The target is a RidA family protein, with this sequence: MSINRRRQIMAEATYMNPSGIADPSPSGFTAVVKAGNTVYIAGMVAQDENGNVVGAGDAEAQTRQIWHNIGVAVAAAGGSLADIVKTTTYVTGIEHGAAVRKVRGELFPSNPPTSTLLVVSELANPAYVVEIESIAVVG

We start from this nanobody, numbered sequentially along the chain as the target is: DVQLQASGGGSVQAGGSLRLSCVASQNLDSFVDIGWYRQVPGSQRERVALIFSRLTIYAGSVEGRFTISRDNAKNSIYLQMNNLKPEDSAVYYCRALSVSQYWGQGTQVTVSS

Structure prediction before any mutation:
């Protein structure tokens, strides 16, 4: 019996900024937080691991990069894309929805996550036309 | 311990084709991603093509000309490079990402005009 079982074990969140995606810590937030079996993944934009914009203005290229970023994030928490259960997608124009749906269809031929899609006036950088935040359940 | 063995580099005339191969020491589905990077002297390695789950991701400069594919039974990925241009000349590296990054040895691709 480990020493930790002599005390009531409090549920704790594990905070992670994994390699393979851009580091959000200079911006004052965390990429991945695991609390119990629930994984909260920060909104992802089309940045590569060095922080460079991928596919400026190109919704399909951006959505592909975003899903790669989510995949790295959920892997750091011990999961995979199959563990993503909820997504919220923000686009800067309704015309970008088709690319979002195309990439999701390729990625999830069965059991796709829940989905909300919203049109917003701007994202934090005008080069981005798509942002996706997500929640996973692992374990 | 992950090992990646890359092959298929060489010299070719502009407009020609080459196929790169990379054999991993373990099942490809054990990686978050696996793919190809390239480097010219004096620059950072740049991503060329990547397999991630059911998705493929290409650098804009190679899209439509390069195709990444995989054969899970052989733990292998391939990069078919068509319509090669002198600017594609670089050392090409296979990379796999899991808890750590793993790199194969580079293979030189030289495209002459």
């Amino acid at each position: 019996m480990s020493i930790n079982r002599r005390r009531q074990i409090m549920a704790e969140a594990t905070y992670m900024n994994p390699s393979g995606i851009a580091d959000p810590s200079p911006s004052g937030f965390t990429a991945v937080v695991k609390a119990g079996n629930t994984v909260y993944i920060a909104g992802m934009v089309a940045q590569d691991e060095n922080g460079n914009v991928v596919g400026a203005g190109d919704a399909e290229a951006q959505t592909r990069q975003i899903w790669h970023n989510i995949g790295v994030a959920v892997a750091a928490a011990g999961g995979s894309l199959a563990d993503i259960v909820k997504t919220t997608t923000y686009v800067t124009g309704i015309e970008h929805g088709a690319a979002v749906r195309k990439v999701r269809g390729e990625l999830f031929p069965s059991n796709p996550p829940t989905s909300t899609l919203l049109v917003v006036s701007e994202l934090a950088n005008p080069a981005y036309v798509v942002e996706i935040e997500s929640i996973a359940v692992v374990g | 311990d992950v090992q990646l063995q890359a092959s298929g580099g060489g010299s070719v005339q502009a407009g020609g084709s080459l196929r790169l191969s990379c054999v991993a020491s373990q099942n490809l589905d054990s990686f978050v991603d696996i793919g190809w990077y390239r480097q010219v002297p004096g620059s950072q390695r740049e991503r060329v093509a990547l397999i991630f789950s059911r998705l493929t991701i290409y650098a804009g400069s190679v899209e439509g000309r390069f195709t990444i594919s995989r054969d899970n039974a052989k733990n292998s990925i391939y990069l078919q490079m068509n319509n090669l241009k002198p600017e594609d000349s670089a050392v090409y590296y296979c990379r796999a990402l899991s808890v750590s990054q793993y790199w194969g040895q580079g293979t030189q691709v030289t495209v002459s005009s």

Every structure here is computed, and every outcome is an in silico prediction from a model's scoring of the interface, not a measurement.

Let's begin with R95N. Arg95, in the binder's CDR3, forms a salt bridge with Glu49 on a target loop. The substitution is predicted to weaken binding, and the variant has no reliable pose. Asparagine is shorter and neutral, so the likely cost is the charge pairing.

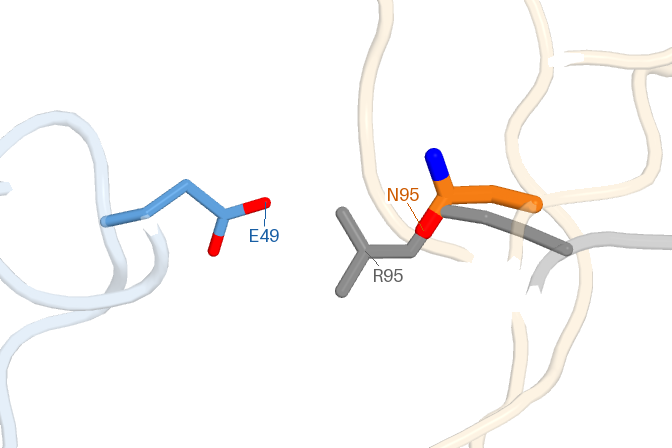
R95N beside the target's Glu49, with the old side chain in gray, the new one in orange and target residues in blue. Each close-up shows one of several predicted models, with close polar atoms joined by dashes; some don't hold up in repeat predictions, and the text doesn't count them.

Next is L50S, in CDR2, where the binder's leucine rests against His68 on a target helix. This variant is expected to be a weaker binder than the starting design. The model cannot place it with confidence, but a small, polar serine probably leaves bare the part of the histidine ring that leucine covered.

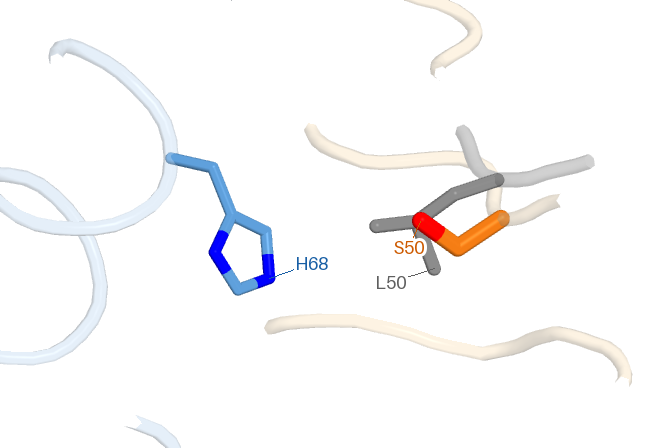
L50S and the target's His68.

F52R replaces a CDR2 phenylalanine that lies against the target's Trp67, His68, Gly71 and Leu81. By the score, it is inferior to the start. No dependable pose emerges. That patch is largely aromatic and nonpolar, and presumably suits a flat hydrophobic ring better than a flexible, charged chain.

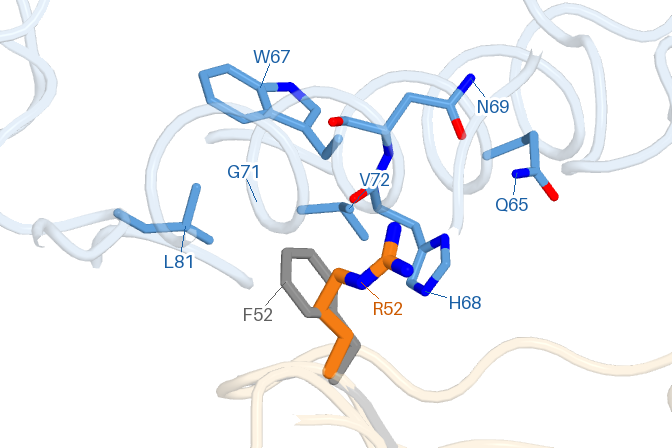
F52R, laid onto the earlier design's pose, among target residues including Trp67, His68, Gly71 and Leu81.

Over in CDR1, D33E lengthens an aspartate that both hydrogen-bonds to the target's His68 and packs against it. The prediction is weaker binding, with an uncertain pose. Since the charge is unchanged, I would suspect length: an extra methylene could carry the carboxylate past its partner.

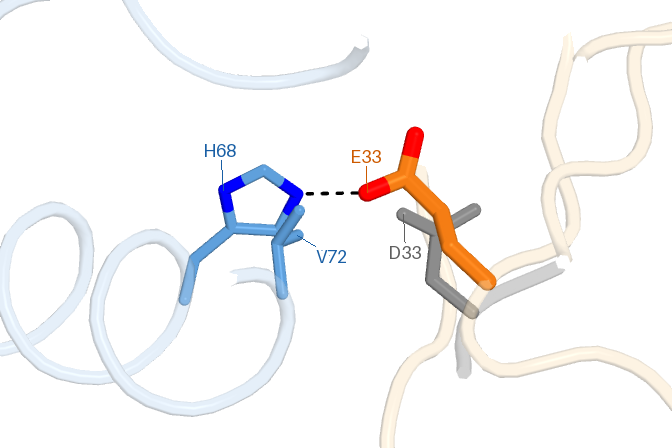
D33E with the target's His68 and Val72.

Now L55Y. The binder's Leu55, in CDR2, nestles against Val103 and Leu107 on a target helix. The tyrosine variant is inferior by the score, so the starting design remains the current lead. We have no trustworthy pose, though a large, rigid ring with a hydroxyl may fit this aliphatic surface poorly.

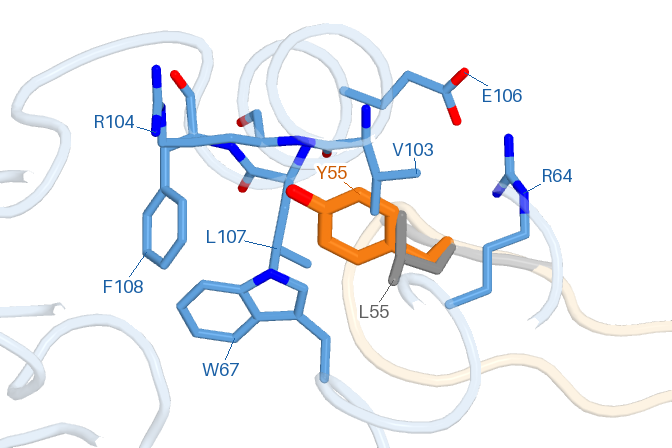
L55Y, laid onto the earlier design's pose, near target residues including Trp67, Val103 and Leu107.

I34M changes a binder residue that makes no consistent contact with the target. It is predicted to strengthen binding, and it becomes the current lead. Met34 stays out of the interface too. Elsewhere, the binder's Ile57 picks up the target's Gln65, while Phe52 loses touch with Gly71 and Leu81. The methionine may adjust how the binding loops sit, but these contacts do not explain the gain.

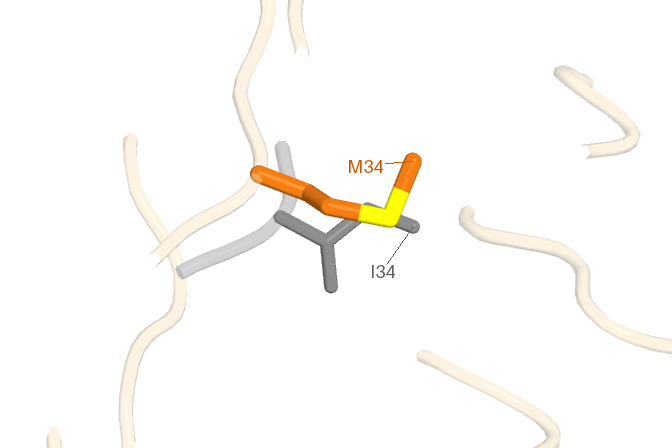
I34M, with no target residue close enough to be drawn.

On that background, D33N and L50Q come together. The binder's Asp33 hydrogen-bonds to the target's His68, and both it and Leu50 pack against that ring. The pair is predicted to weaken binding greatly, and the pose is unresolved. Putting a polar amide in place of leucine could be costly, as serine was, but we cannot separate that from the change at 33.

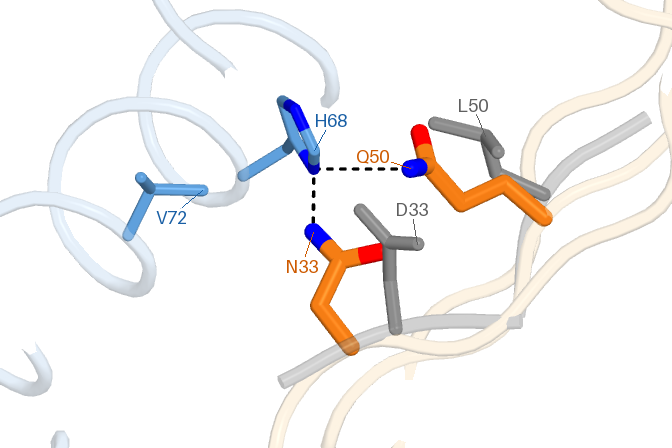
D33N and L50Q near the target's His68 and Val72.

Consider I57T. In the current lead, this CDR2 isoleucine leans on the target's helical Arg64 and Gln65. We expect a much weaker binder here, and the model settles on no convincing pose. Arginine and glutamine have hydrocarbon stems beneath their polar tips, and the smaller, more polar threonine probably covers them less well.

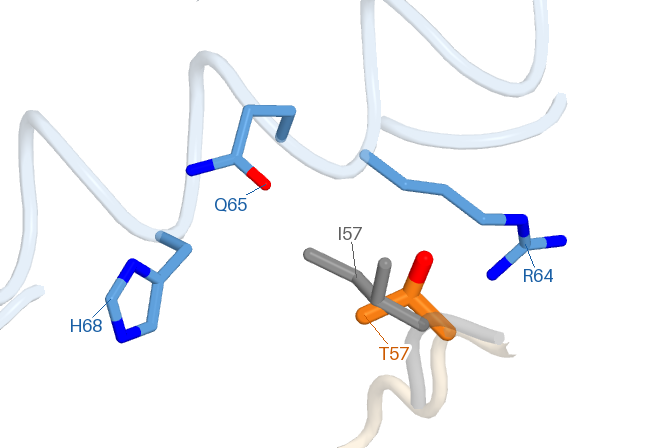
I57T with the target's Arg64, Gln65 and His68.

The next variant combines R54K and L55I in CDR2. Arg54 lies along the target's Glu106, Leu107 and Pro109, and Leu55 against Val103 and Leu107. It is inferior to the current lead by the score. Lys54 only grazes Glu106 and Pro109, while Ile55 keeps Leu107 but trades Val103 for Arg64. Charge and hydrophobicity are conserved, so shape seems to matter, although either substitution could be responsible.

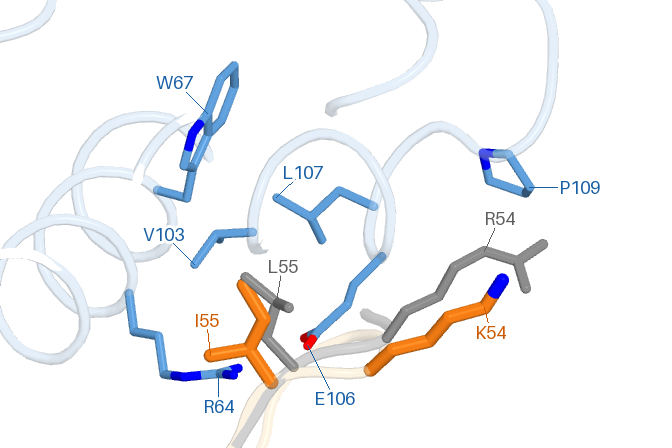
R54K and L55I with target residues including Arg64, Val103, Glu106, Leu107 and Pro109.

T56S and I57V each trim a methyl group from CDR2. Thr56 just brushes the target's Arg64, and Ile57 packs against Arg64 and Gln65. Predicted binding is far weaker, with no reliable pose to inspect. The result fits the idea that position 57 needs isoleucine's full bulk, though the serine may contribute.

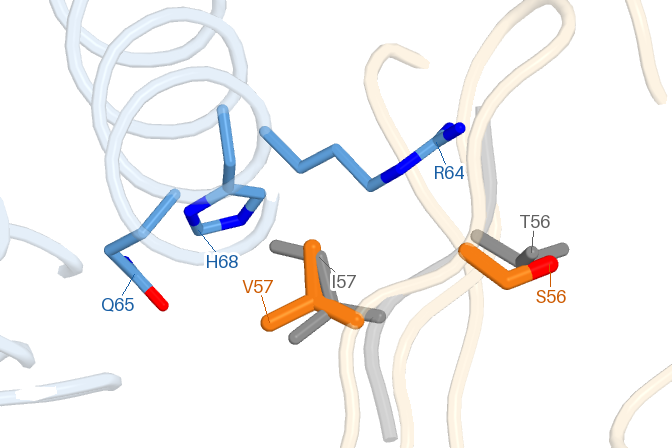
T56S and I57V beside the target's Arg64, Gln65 and His68.

D33Q with R95T alters two polar contacts, the binder's hydrogen bond to the target's His68 and its salt bridge to Glu49. This variant is far inferior by the score, and its placement is uncertain. Glutamine is long, like the glutamate we saw at 33, and threonine cannot supply a positive charge at 95. Either or both could account for the drop.

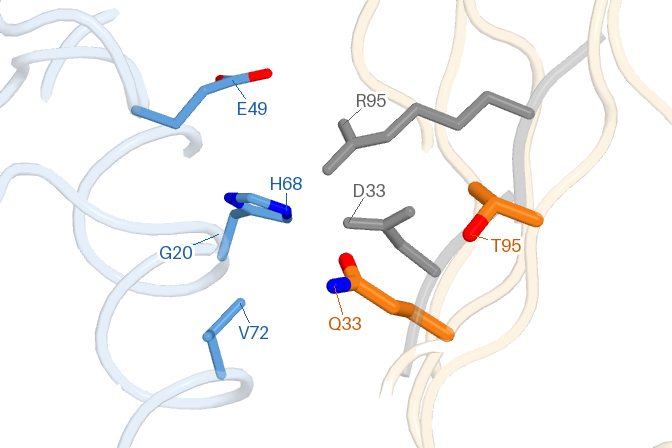
D33Q and R95T with the target's Gly20, Glu49, His68 and Val72.

R54H returns us to the binder arginine that lies along the target's Glu106, Leu107 and Pro109, this time changed on its own. It is expected to be a weaker binder than the current lead. His54 makes only glancing contact with Glu106 and Leu107, and none with Pro109. The shorter side chain probably cannot span the surface that arginine does.

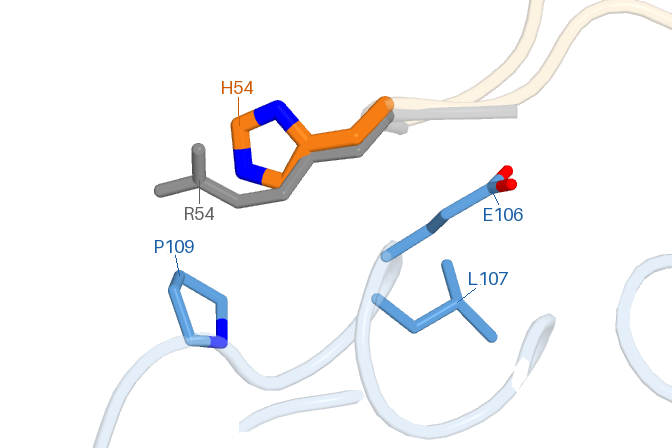
R54H against the target's Glu106, Leu107 and Pro109.

Moving to CDR3, we have V99A and S100N. Val99 lightly touches Ser19 on a target loop, and Ser100 has no lasting target contact. The pair is superior by the score and joins I34M in the current lead. Ala99 still only skims Ser19, and Asn100 has no regular partner. The contacts offer no explanation, and we cannot credit either substitution alone.

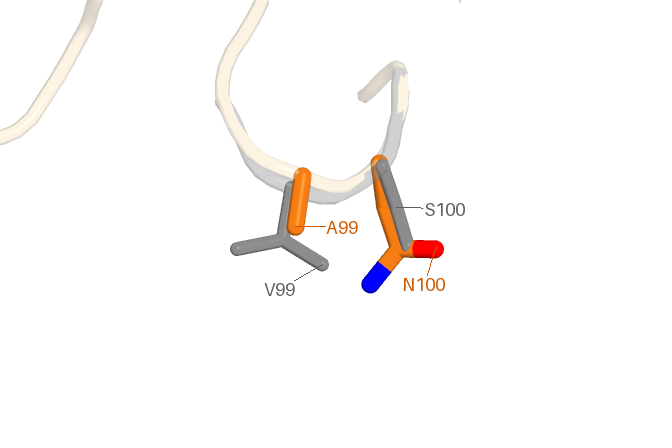
V99A and S100N, with no target residue close enough to be drawn.

Then comes F52N. In the current lead, the binder's phenylalanine sits against the target's Trp67 and His68. Asparagine is predicted to weaken binding sharply, and the model finds no pose it trusts. A small amide likely offers too little surface to those two rings.

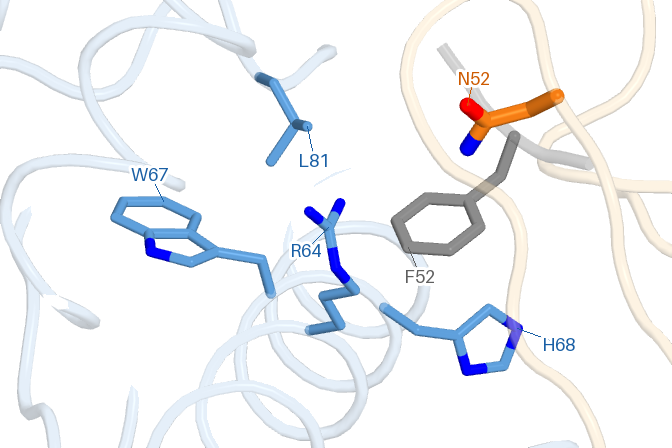
F52N with the target's Arg64, Trp67, His68 and Leu81.

F52Q puts a longer amide in place of the same ring, next to the target's Trp67 and His68. It is expected to be a far weaker binder, again without a dependable pose. Arginine, asparagine and glutamine differ in length and charge, yet all fall short, which suggests that this site favors a hydrophobic, perhaps specifically aromatic, side chain.

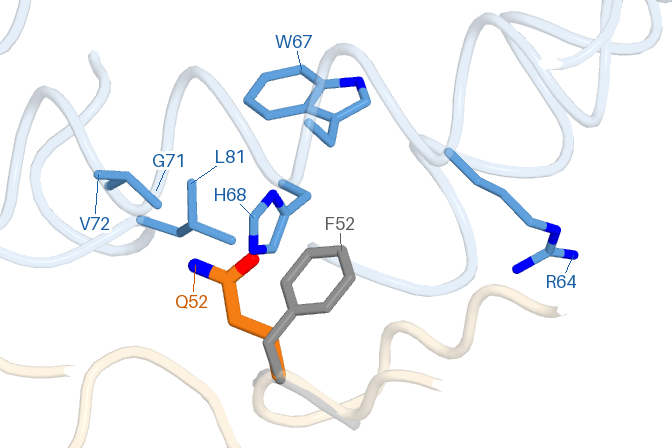
F52Q among target residues including Trp67, His68, Gly71 and Leu81.

D33S takes us back to the CDR1 aspartate, with its hydrogen bond and packing against the target's His68. This substitution is predicted to strengthen binding greatly, and it is carried into the current lead. Ser33 keeps both interactions with His68, and the binder's Phe52 regains the target's Leu81. A compact hydroxyl may make the hydrogen bond with less crowding and no charge to bury. Neutrality alone may not suffice, since the asparagine and glutamine variants did poorly, although each carried a second substitution.

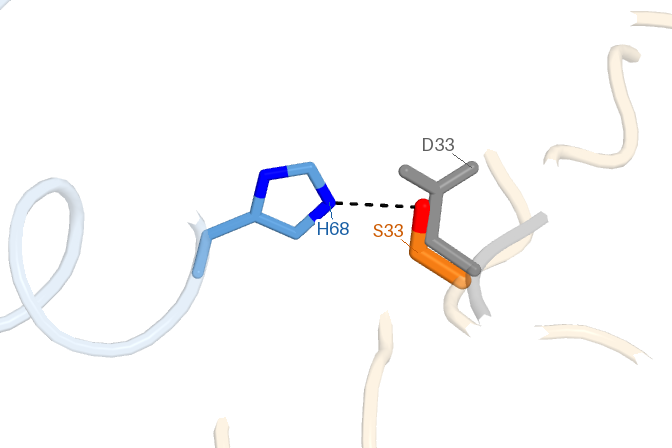
D33S beside the target's His68.

R54P replaces the CDR2 arginine, which now rests on the target's Leu107 and Pro109. By the score, the variant is far inferior to the current lead. Pro54 scarcely reaches Glu106 and Leu107. The binder also loses the packing of Leu55 on Trp67 and the backbone hydrogen bond from Thr56 to Arg64. It gains a hydrogen bond from Tyr37 to Glu49 and contact between Phe52 and Gly71, evidently not enough to compensate. Proline lacks arginine's reach, and its constrained backbone probably reshapes the loop as well.

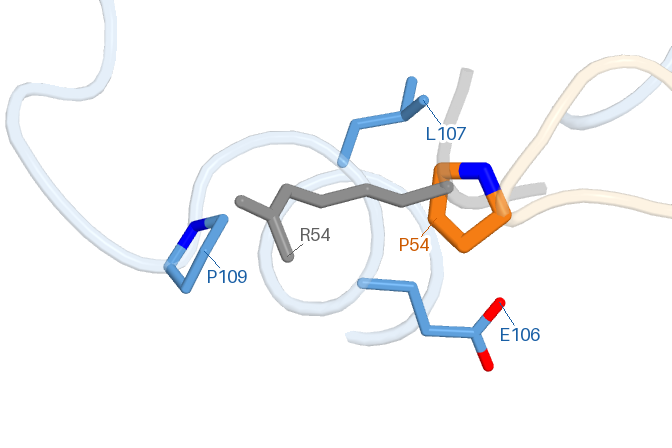
R54P with the target's Glu106, Leu107 and Pro109.

The best design overall therefore carries D33S, I34M, V99A and S100N. It is expected to be a much stronger binder than the start, and its interface is modelled with confidence. Here is its sequence: DVQLQASGGGSVQAGGSLRLSCVASQNLDSFVSMGWYRQVPGSQRERVALIFSRLTIYAGSVEGRFTISRDNAKNSIYLQMNNLKPEDSAVYYCRALSANQYWGQGTQVTVSS

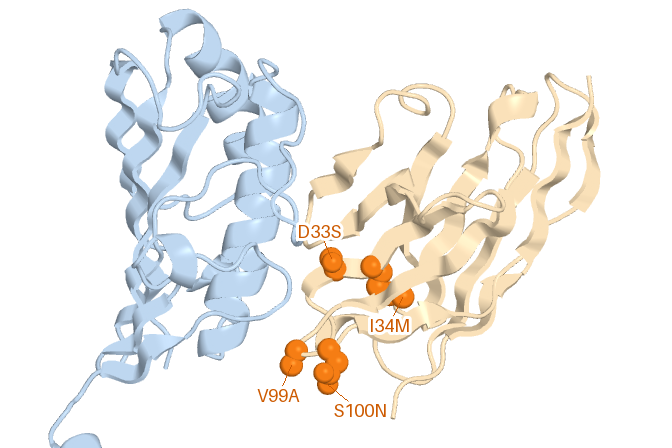
The final complex, with the target in pale blue, the binder in pale orange and the side chains that differ from the start as orange spheres.

So what does this target want? The predictions favor a binder built around the target's helical His68. That means a small hydrogen-bonding serine at binder position 33, a hydrophobic leucine at 50, and a phenylalanine at 52 that also reaches Trp67 and Leu81. Along the rest of CDR2, they favor a long arginine at 54 over the target's Leu107 and Pro109, leucine at 55 against Trp67, Val103, Glu106 and Leu107, and a full-sized isoleucine at 57 on Arg64. In CDR3, they favor a positive Arg95 to pair with Glu49.

The final model also has the binder's Val32 against Val72, a hydrogen bond from framework Arg47 to Gln65, and backbone hydrogen bonds from Thr56 to Arg64 and from Ala99 to Ser19, though no variant tests these in isolation. Met34 and the Ala99 and Asn100 pair are favored for reasons that remain unclear.

The predictions argue against polar side chains at 50, 52 and 57, a longer one at 33, tyrosine at 55, and giving up either arginine at 54 or 95, above all for a proline at 54.